Antibody design against the toxin RelE

The target was the addiction module toxin RelE from Bacillales: MSQDRYKIRFDKKAQREYDKLDGSVKGHVNKGLAKLRIRADTLGKELENKRNMKLHGCKELKFKGSGIRVIYRITGRTEDELEIVMILGVGDRDEDKAFKDASNRLADFLKNLEN

The starting antibody Fv, with its heavy chain (HC) and light chain (LC) each numbered sequentially, was: VH: EVKLHQSGAELVNPGASVKISCKAPGYTYLFDAWEWVKQRPGHGLEWIGEILPKVGLINYNEKFKDKATFTADTSSNTAYMQLSSLTSDDSAVYYCAKGLVKYWGQGTTVTVSS VL: DIELTQSPSSMYASLGERVTITCKASQDIYKNVNWFQQKPGKSPKTLIYHATKLADGVPSRFSGSGSGQDYSLIISSLEFEDMGIYYCLQLGDDPWTFGGGTKLELK

Structure prediction before any mutation:
């Protein structure tokens, strides 16, 4: 059993944001996402809560050159005991929209966890 | 026990293309990724890249991004690697793998004739 | 690219000997190391994954250790069937890279 291997899943809205990426930008993001399968716990930068944005426990990958950020959280487990990396947002670094969207999506996910 | 079955040996002309298949048992859907590895006599092993069909990711080693193309058919648990514009440097044994290179296929020998 | 320096490149050892093969990475790879055995004409066989975990069906005389940049494969008591070439692989960073191999020959 590998306790330090991760399975990537996308929030529905984050998936659409990812799908809009094109060319070499998507290629660089793909390399970062692939690394998360292996070492999500050590790779990204820890995020802190900001005002009304609850990002505690989330991490970000930042892609220089493009300004793209990937916001994710390690949460839950699959049937095969892999930890889940939930991709909560894929967006431009020039706006706090990515952080706000990720915070809202995390809140929705947490509300549905016990259903 | 996971067993990956690859397509048979290929003898091809320079400039041609070849497509190698790799089939896994149905229960190996737990391992989304398919990895590809090249081995030439005397040159060791090289990671070509990977495809994660369910997530929709393809990640090529930059060295092979213009040589290899990955596809997959999830309904048949089969992954494919196409090698294009073949030269003698492409003569090698090619392996598929799953589970972060934990399980290996039997290998497919590609020979590019002169 | 992460360089993996595997040592020794070849060695002779006697039956029953303890054998140690090392793999040093140019940077931290967070225990993301696999070890493989390859016999002539065969595909690689995974021995150890994630630095220390024994693959299914692999004899307990094989073990792995290490952290950070330094990793080892250990055969506690060499057997005749252990002859072959051993490789390490790092998958801590892209591109994934293999060590150069260690040819293990019996005296």
């Amino acid at each position: 059993m590998s306790q330090d291997r991760y399975k990537i899943r996308f929030d529905k809205k984050a998936q659409r944001e990812y799908d809009k990426l094109d060319g070499s930008v998507k290629g660089h993001v793909n390399k970062g996402l692939a690394k998360l399968r292996i070492r999500a716990d050590t790779l990204g930068k820890e995020l802190e809560n900001k005002r009304n944005m609850k990002l505690h426990g989330c991490k970000e990958l930042k892609f220089k050159g493009s300004g793209i950020r990937v916001i994710y959280r390690i949460t839950g487990r699959t049937e095969d005991e892999l930890e889940i990396v939930m991709i909560l947002g894929v967006g431009d670094r020039d706006e706090d929209k990515a952080f706000k969207d990720a915070s809202n999506r995390l809140a929705d996910f947490l509300k549905n966890l016990e259903n | 026990e996971v067993k990956l079955h690859q397509s048979g040996a290929e003898l091809v002309n320079p400039g041609a293309s070849v497509k190698i298949s790799c089939k896994a048992p149905g229960y190996t859907y737990l391992f989304d990724a398919w990895e590809w590895v090249k081995q030439r006599p005397g040159h060791g092993l090289e990671w070509i890249g990977e495809i994660l069909p369910k997530v929709g990711l393809i990640n090529y080693n930059e060295k092979f991004k213009d040589k290899a193309t990955f596809t997959a058919d999830t309904s048949s648990n089969t992954a494919y690697m196409q090698l294009s514009s073949l030269t003698s440097d492409d003569s090698a044994v090619y392996y598929c793998a799953k589970g972060l290179v934990k399980y290996w296929g039997q290998g497919t020998t590609v020979t590019v004739s002169s | 690219d992460i360089e993996l320096t595997q040592s020794p490149s070849s060695m002779y050892a006697s039956l029953g000997e303890r054998v140690t093969i090392t793999c040093k990475a140019s940077q931290d790879i967070y225990k993301n190391v696999n070890w493989f055995q390859q016999k002539p004409g065969k595909s690689p066989k995974t021995l150890i994954y994630h630095a220390t975990k024994l693959a299914d069906g692999v004899p307990s005389r094989f073990s792995g250790s290490g952290s950070g940049q330094d990793y080892s494969l250990i055969i506690s008591s060499l057997e005749f069937e252990d002859m072959g070439i051993y490789y390490c692989l790092q998958l801590g960073d892209d591109p994934w890279t293999f060590g150069g191999g260690t040819k293990l020959e019996l005296k």

Structures and outcomes alike were computed rather than measured, so each change in binding reflects how a predictive model rated that variant's interface.

Step 1. LC L91A/D94N scored below the starting design. In CDR-L3, LC Leu91 had grazed the target's Ile38, while LC Asp94 had formed a salt bridge with the target's Lys31. The mutations removed hydrophobic bulk and a negative charge, but the variant could not be placed reliably, leaving the cause open.

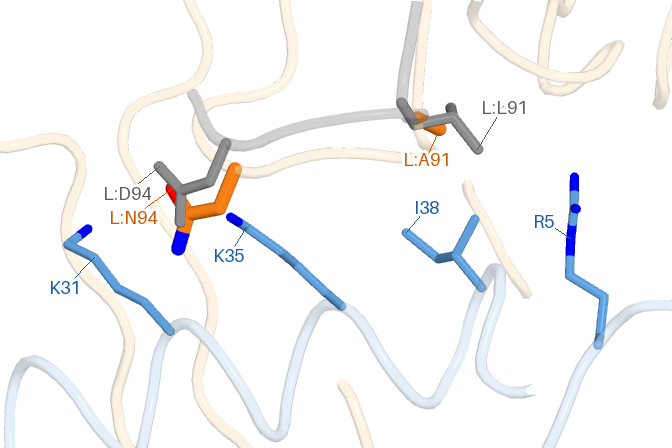
LC L91A/D94N overlaid on the earlier pose near target Lys31 and Ile38, with old side chains gray, new ones orange and target residues blue. Each close-up shows one of several predicted models, with close polar atoms joined by dashes; the description keeps to bonds found in a majority of the models.

Step 2. HC L100W with LC Y30T/L91E was disfavored by the calculation. HC Leu100 in CDR-H3 had packed against target Arg5 and Ile38, and LC Tyr30 against target Arg39 and Thr42. No dependable pose emerged. Crowding by tryptophan, loss of the tyrosine ring or a charge beside hydrophobic Ile38 could each have contributed.

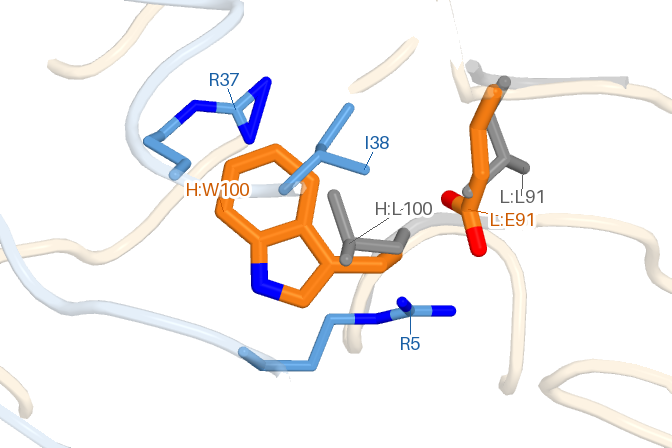
HC L100W and LC L91E overlaid on the earlier pose near target Arg5, Arg37 and Ile38.

Step 3. HC A33I with LC N34T underperformed in silico. HC Ala33 in CDR-H1 had lightly touched target Arg37, whereas LC Asn34 had no consistent partner. The variant's placement was uncertain, but branched isoleucine may have needed more room than alanine's site offered.

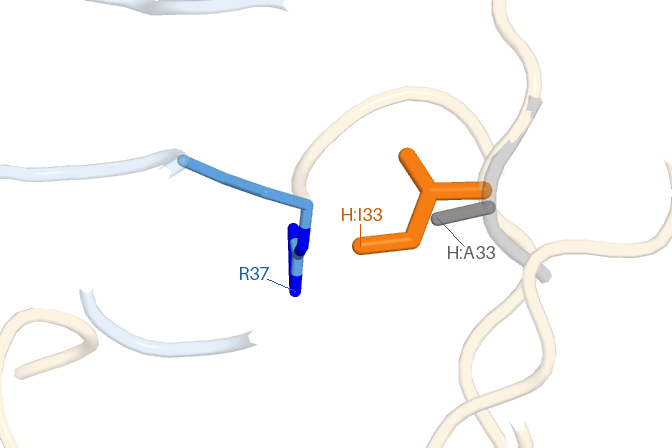
HC A33I overlaid on the earlier pose beside target Arg37.

Step 4. HC A33L/G56A was expected to hurt binding. Both mutations enlarged small residues at the edge of contact, HC Ala33 by target Arg37 and HC Gly56 by target Tyr18. Again no pose was trustworthy. Together with step 3, this suggested limited space at HC position 33, although neither step isolated it.

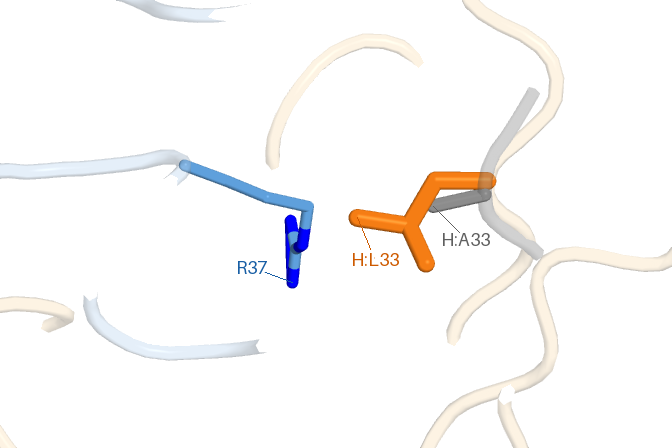
HC A33L overlaid on the earlier pose beside target Arg37.

Step 5. HC L52E/L57I with LC K53D was computed to be unfavorable. In CDR-H2, HC Leu52 had rested on target Arg37, and HC Leu57 on target Tyr18, Asn30 and Leu33. LC Lys53 had paired with target Asp4 and hydrogen-bonded to the target's Met1 backbone. With the pose unresolved, disturbed packing and repulsion between aspartates were both plausible explanations.

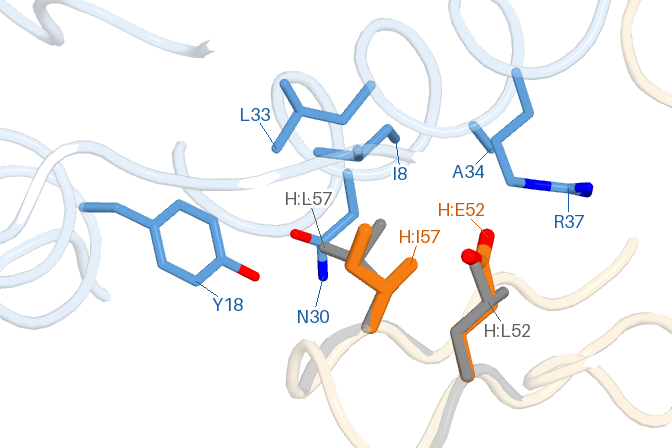
HC L52E/L57I overlaid on the earlier pose near target Tyr18, Asn30, Leu33 and Arg37.

Step 6. HC L30M with LC L91Y scored level with the running best, still the starting design, and was not kept. The larger LC Tyr91 packed against target Ile38. However, HC Met30 lost leucine's contact with target Asp80, and LC Asp94 stopped packing on target Lys31. Gains and losses may have cancelled.

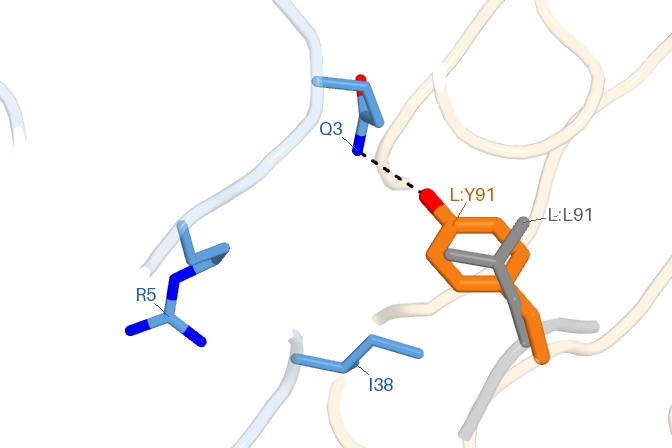
LC L91Y with target Gln3, Arg5 and Ile38.

Step 7. LC H50K made essentially no computed difference and was set aside. LC His50 in CDR-L2 had packed and hydrogen-bonded with target Asp4. Lysine only brushed that residue despite its complementary charge, suggesting that the original contact mattered little in this pose.

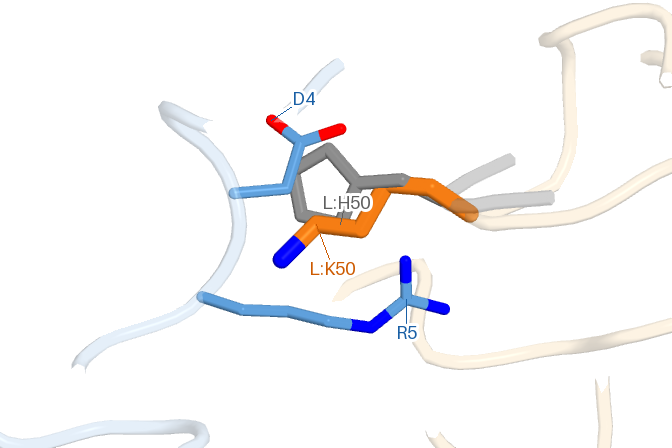
LC H50K with target Asp4 and Arg5.

Step 8. LC H50S/A55L outperformed the running best in silico and replaced it. The small LC Ser50 gave up the contacts with target Asp4 and only skimmed target Gln3. Neither alanine nor leucine at LC position 55 touched the target consistently, so the contacts did not explain the gain.

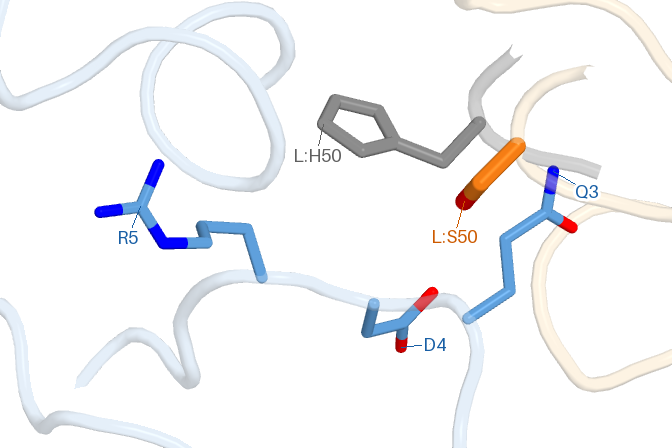
LC H50S with target Gln3, Asp4 and Arg5.

Step 9. HC L100H/K102L with LC Y49F scored far below the running best. HC Leu100 had packed against target Gln3, Asp4 and Ile38, and HC Lys102 against Gln3. The framework residue LC Tyr49 had grazed target Met1 and Gln3. No reliable pose remained. Polar histidine may have fitted leucine's niche poorly, though the three mutations could not be separated.

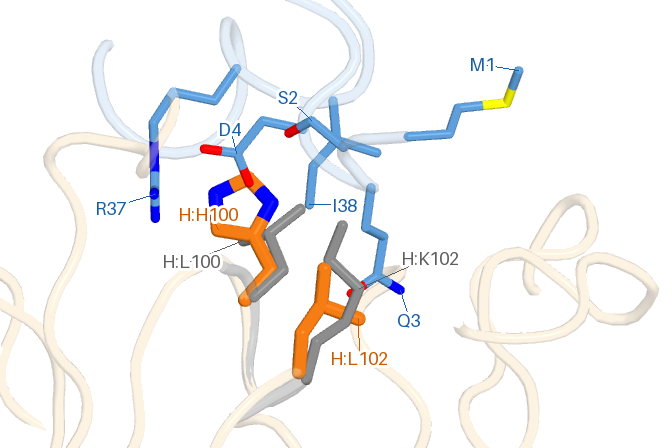
HC L100H/K102L overlaid on the earlier pose near target Gln3, Asp4 and Ile38.

Step 10. HC V55R with LC D56Q was strongly disfavored by the calculation. HC Val55 had sat on Ile8 and Phe10, hydrophobic residues of a target strand, while LC Asp56 had no steady partner. The new arrangement was uncertain, but a long, charged arginine probably suited that greasy patch less well than compact valine.

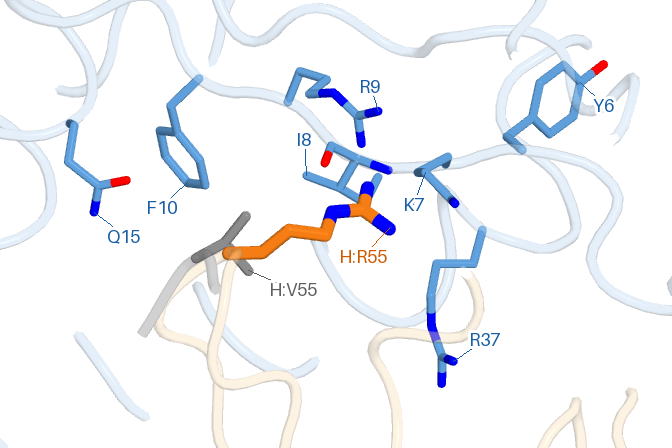
HC V55R overlaid on the earlier pose near target Ile8, Arg9 and Phe10.

Step 11. HC L30K was expected to help binding and became the running best. Lysine preserved leucine's packing on target Asp80 and added a hydrogen bond from its own backbone to target Lys7, while HC Leu100 lost contact with target Gln3. This lone mutation earned the credit, perhaps because a positive side chain suited the acidic neighbor, although no salt bridge appeared.

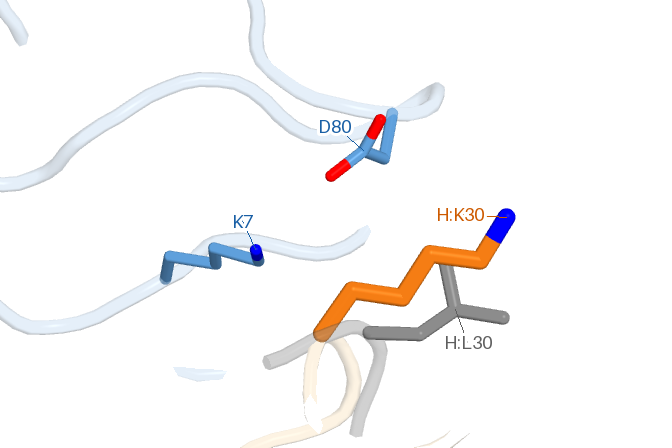
HC L30K with target Lys7 and Asp80.

Step 12. HC D32Q with LC Y49K/D94E underperformed badly in silico. HC Asp32 had formed a salt bridge with target Arg9, and LC Asp94 another with target Lys31, while LC Tyr49 made no stable contact. Neutralizing one acid and lengthening the other may have upset these pairings, but no convincing pose was available to show it.

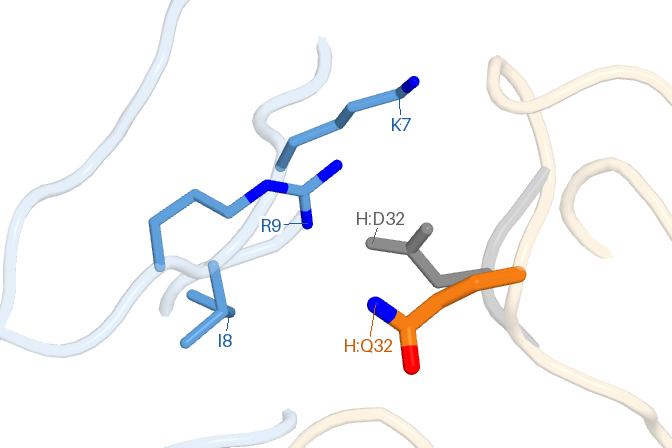
HC D32Q overlaid on the earlier pose near target Lys7, Ile8 and Arg9.

Step 13. HC N59S/L100I was computed to be highly unfavorable. HC Asn59 had hydrogen-bonded to Lys31 and packed against it and Ala34 on a target helix. HC Leu100 had leaned on target Arg5. The variant had no well-defined placement. Serine's shorter reach or isoleucine's branching near the backbone might have spoiled the fit.

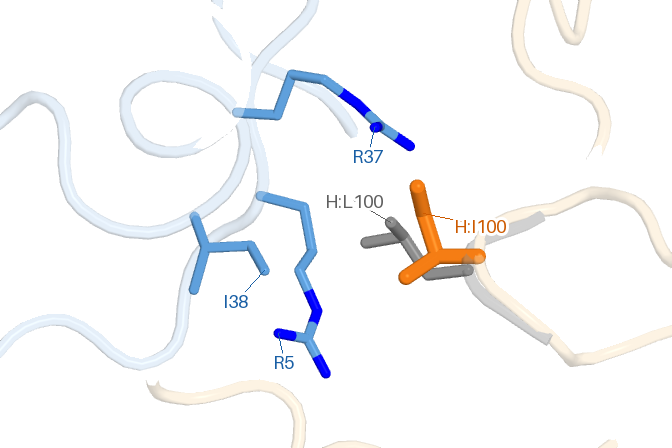
HC L100I overlaid on the earlier pose near target Arg5, Arg37 and Ile38.

Step 14. HC K102V with LC N32D left the predicted binding about unchanged and was not carried forward. LC Asp32 traded asparagine's slight contact with target Ile38 for a salt bridge to target Arg39. HC position 102 stayed out of steady contact. HC Phe31, Leu100 and Tyr103 gained contacts with the target's N-terminus, while HC Glu62 left target Lys31. Extra contacts thus did not guarantee a better prediction.

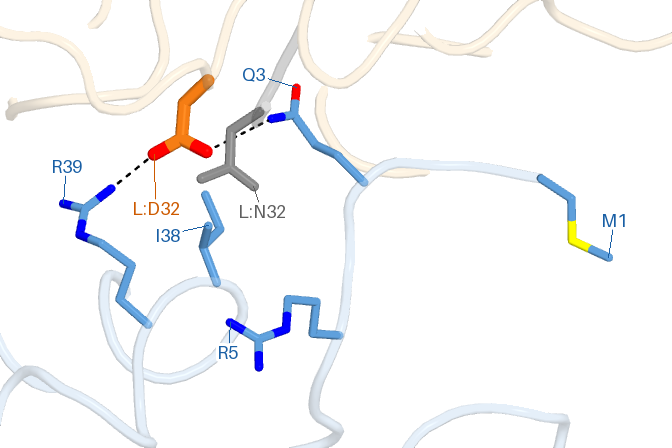
LC N32D with target Arg5, Ile38 and Arg39.

Step 15. HC G56D/K102L with LC N32A scored above the running best and was adopted. HC Asp56 retained glycine's backbone hydrogen bond to target Tyr18 but approached the like-charged target Asp19. HC Leu102 now brushed target Arg5, and LC Ala32, like asparagine, grazed target Ile38. The gain may have arisen elsewhere: the HC Gly99 backbone bonded to target Arg5, and LC Ser50 and Lys53 gained a hydrogen bond and a salt bridge, respectively, to target Asp4.

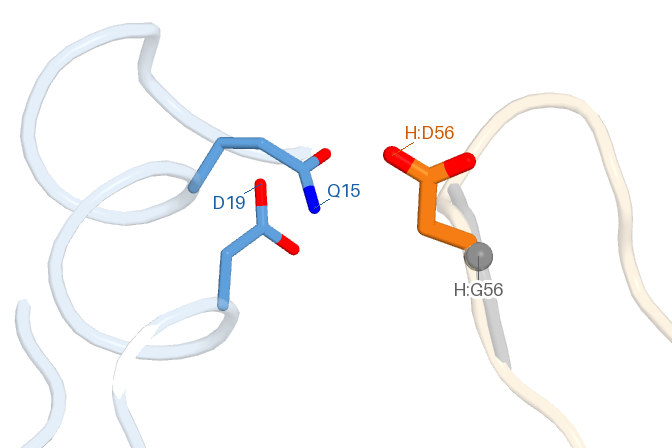
HC G56D with target Gln15 and Asp19.

Step 16. LC D94T/W96Y was favored by the calculation and became the running best. LC Thr94 replaced aspartate's salt bridge and packing at target Lys31 with a backbone hydrogen bond. The smaller LC Tyr96 grazed target Ala34 as well as Arg37. The pose shifted, costing HC Asp56 its bond to target Tyr18, and HC Asn59 and Tyr60 theirs to target Lys31. Possibly outweighing this, HC Phe31 settled on target Met1 and Ser2, and the HC Gly99 backbone bonded to Ser2.

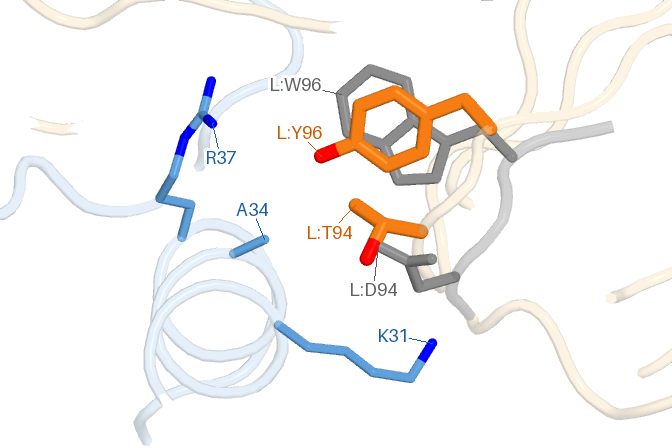
LC D94T/W96Y with target Lys31, Ala34 and Arg37.

Step 17. LC S50H/L91S was computed to be favorable and was kept. Where serine had only skimmed target Gln3, the restored LC His50 hydrogen-bonded to the target's Ser2 and Gln3 backbone and packed against Gln3 and Arg5. LC Ser91 gave up leucine's packing on Gln3, perhaps making room. HC Glu35 gained a salt bridge with target Arg37, HC Leu102 packed on target Gln3, and LC Leu55 reached target Met1. Histidine's value apparently depended on its surroundings, given steps 7 and 8.

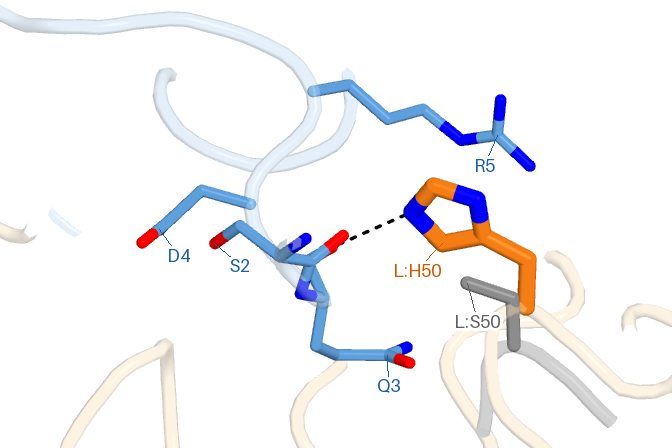
LC S50H with target Ser2, Gln3, Asp4 and Arg5.

Step 17 gave the best design overall, which scored far above the start and had a confidently predicted interface. It carried HC L30K/G56D/K102L and LC N32A/A55L/L91S/D94T/W96Y.

The final sequence was: VH: EVKLHQSGAELVNPGASVKISCKAPGYTYKFDAWEWVKQRPGHGLEWIGEILPKVDLINYNEKFKDKATFTADTSSNTAYMQLSSLTSDDSAVYYCAKGLVLYWGQGTTVTVSS VL: DIELTQSPSSMYASLGERVTITCKASQDIYKAVNWFQQKPGKSPKTLIYHATKLLDGVPSRFSGSGSGQDYSLIISSLEFEDMGIYYCLQSGDTPYTFGGGTKLELK

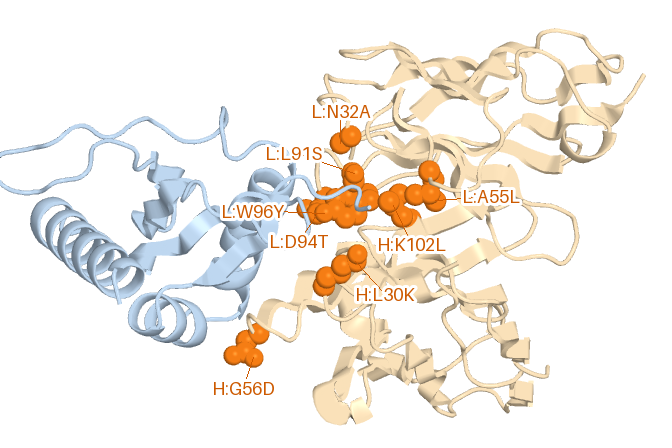
The whole final complex, with the target pale blue, the binder pale orange and side chains that differ from the start as orange spheres.

The predictions favored a binder that enclosed the target's N-terminal loop, from Met1 to Arg5. Aromatic and aliphatic side chains did the packing there (HC Phe31, Leu100 and Leu102, LC Tyr49 and Leu55), while HC Gly99, HC Tyr103 and LC His50 supplied hydrogen bonds. The target's basic residues were met by acids: Arg9 by HC Asp32, Arg37 by HC Glu35 and Glu50, and Lys31 by LC Asp93. Compact hydrophobic residues covered target Phe10 (HC Val55), Leu33 (HC Leu57) and Ile38 (LC Ala32), with HC Leu52 against the target's Arg37. Lysine at HC position 30, beside target Asp80, was the only gain traced to a single mutation.

The calculations argued against bulk at HC position 33, arginine at HC 55, loss of the acid at HC 32 and replacement of HC Leu100, though each was tried only alongside other mutations. They did not reward every salt bridge, since the design improved when the one at LC position 94 was lost. Overall, they favored preserving the hydrophobic anchors and fitting closely around the target's N-terminus.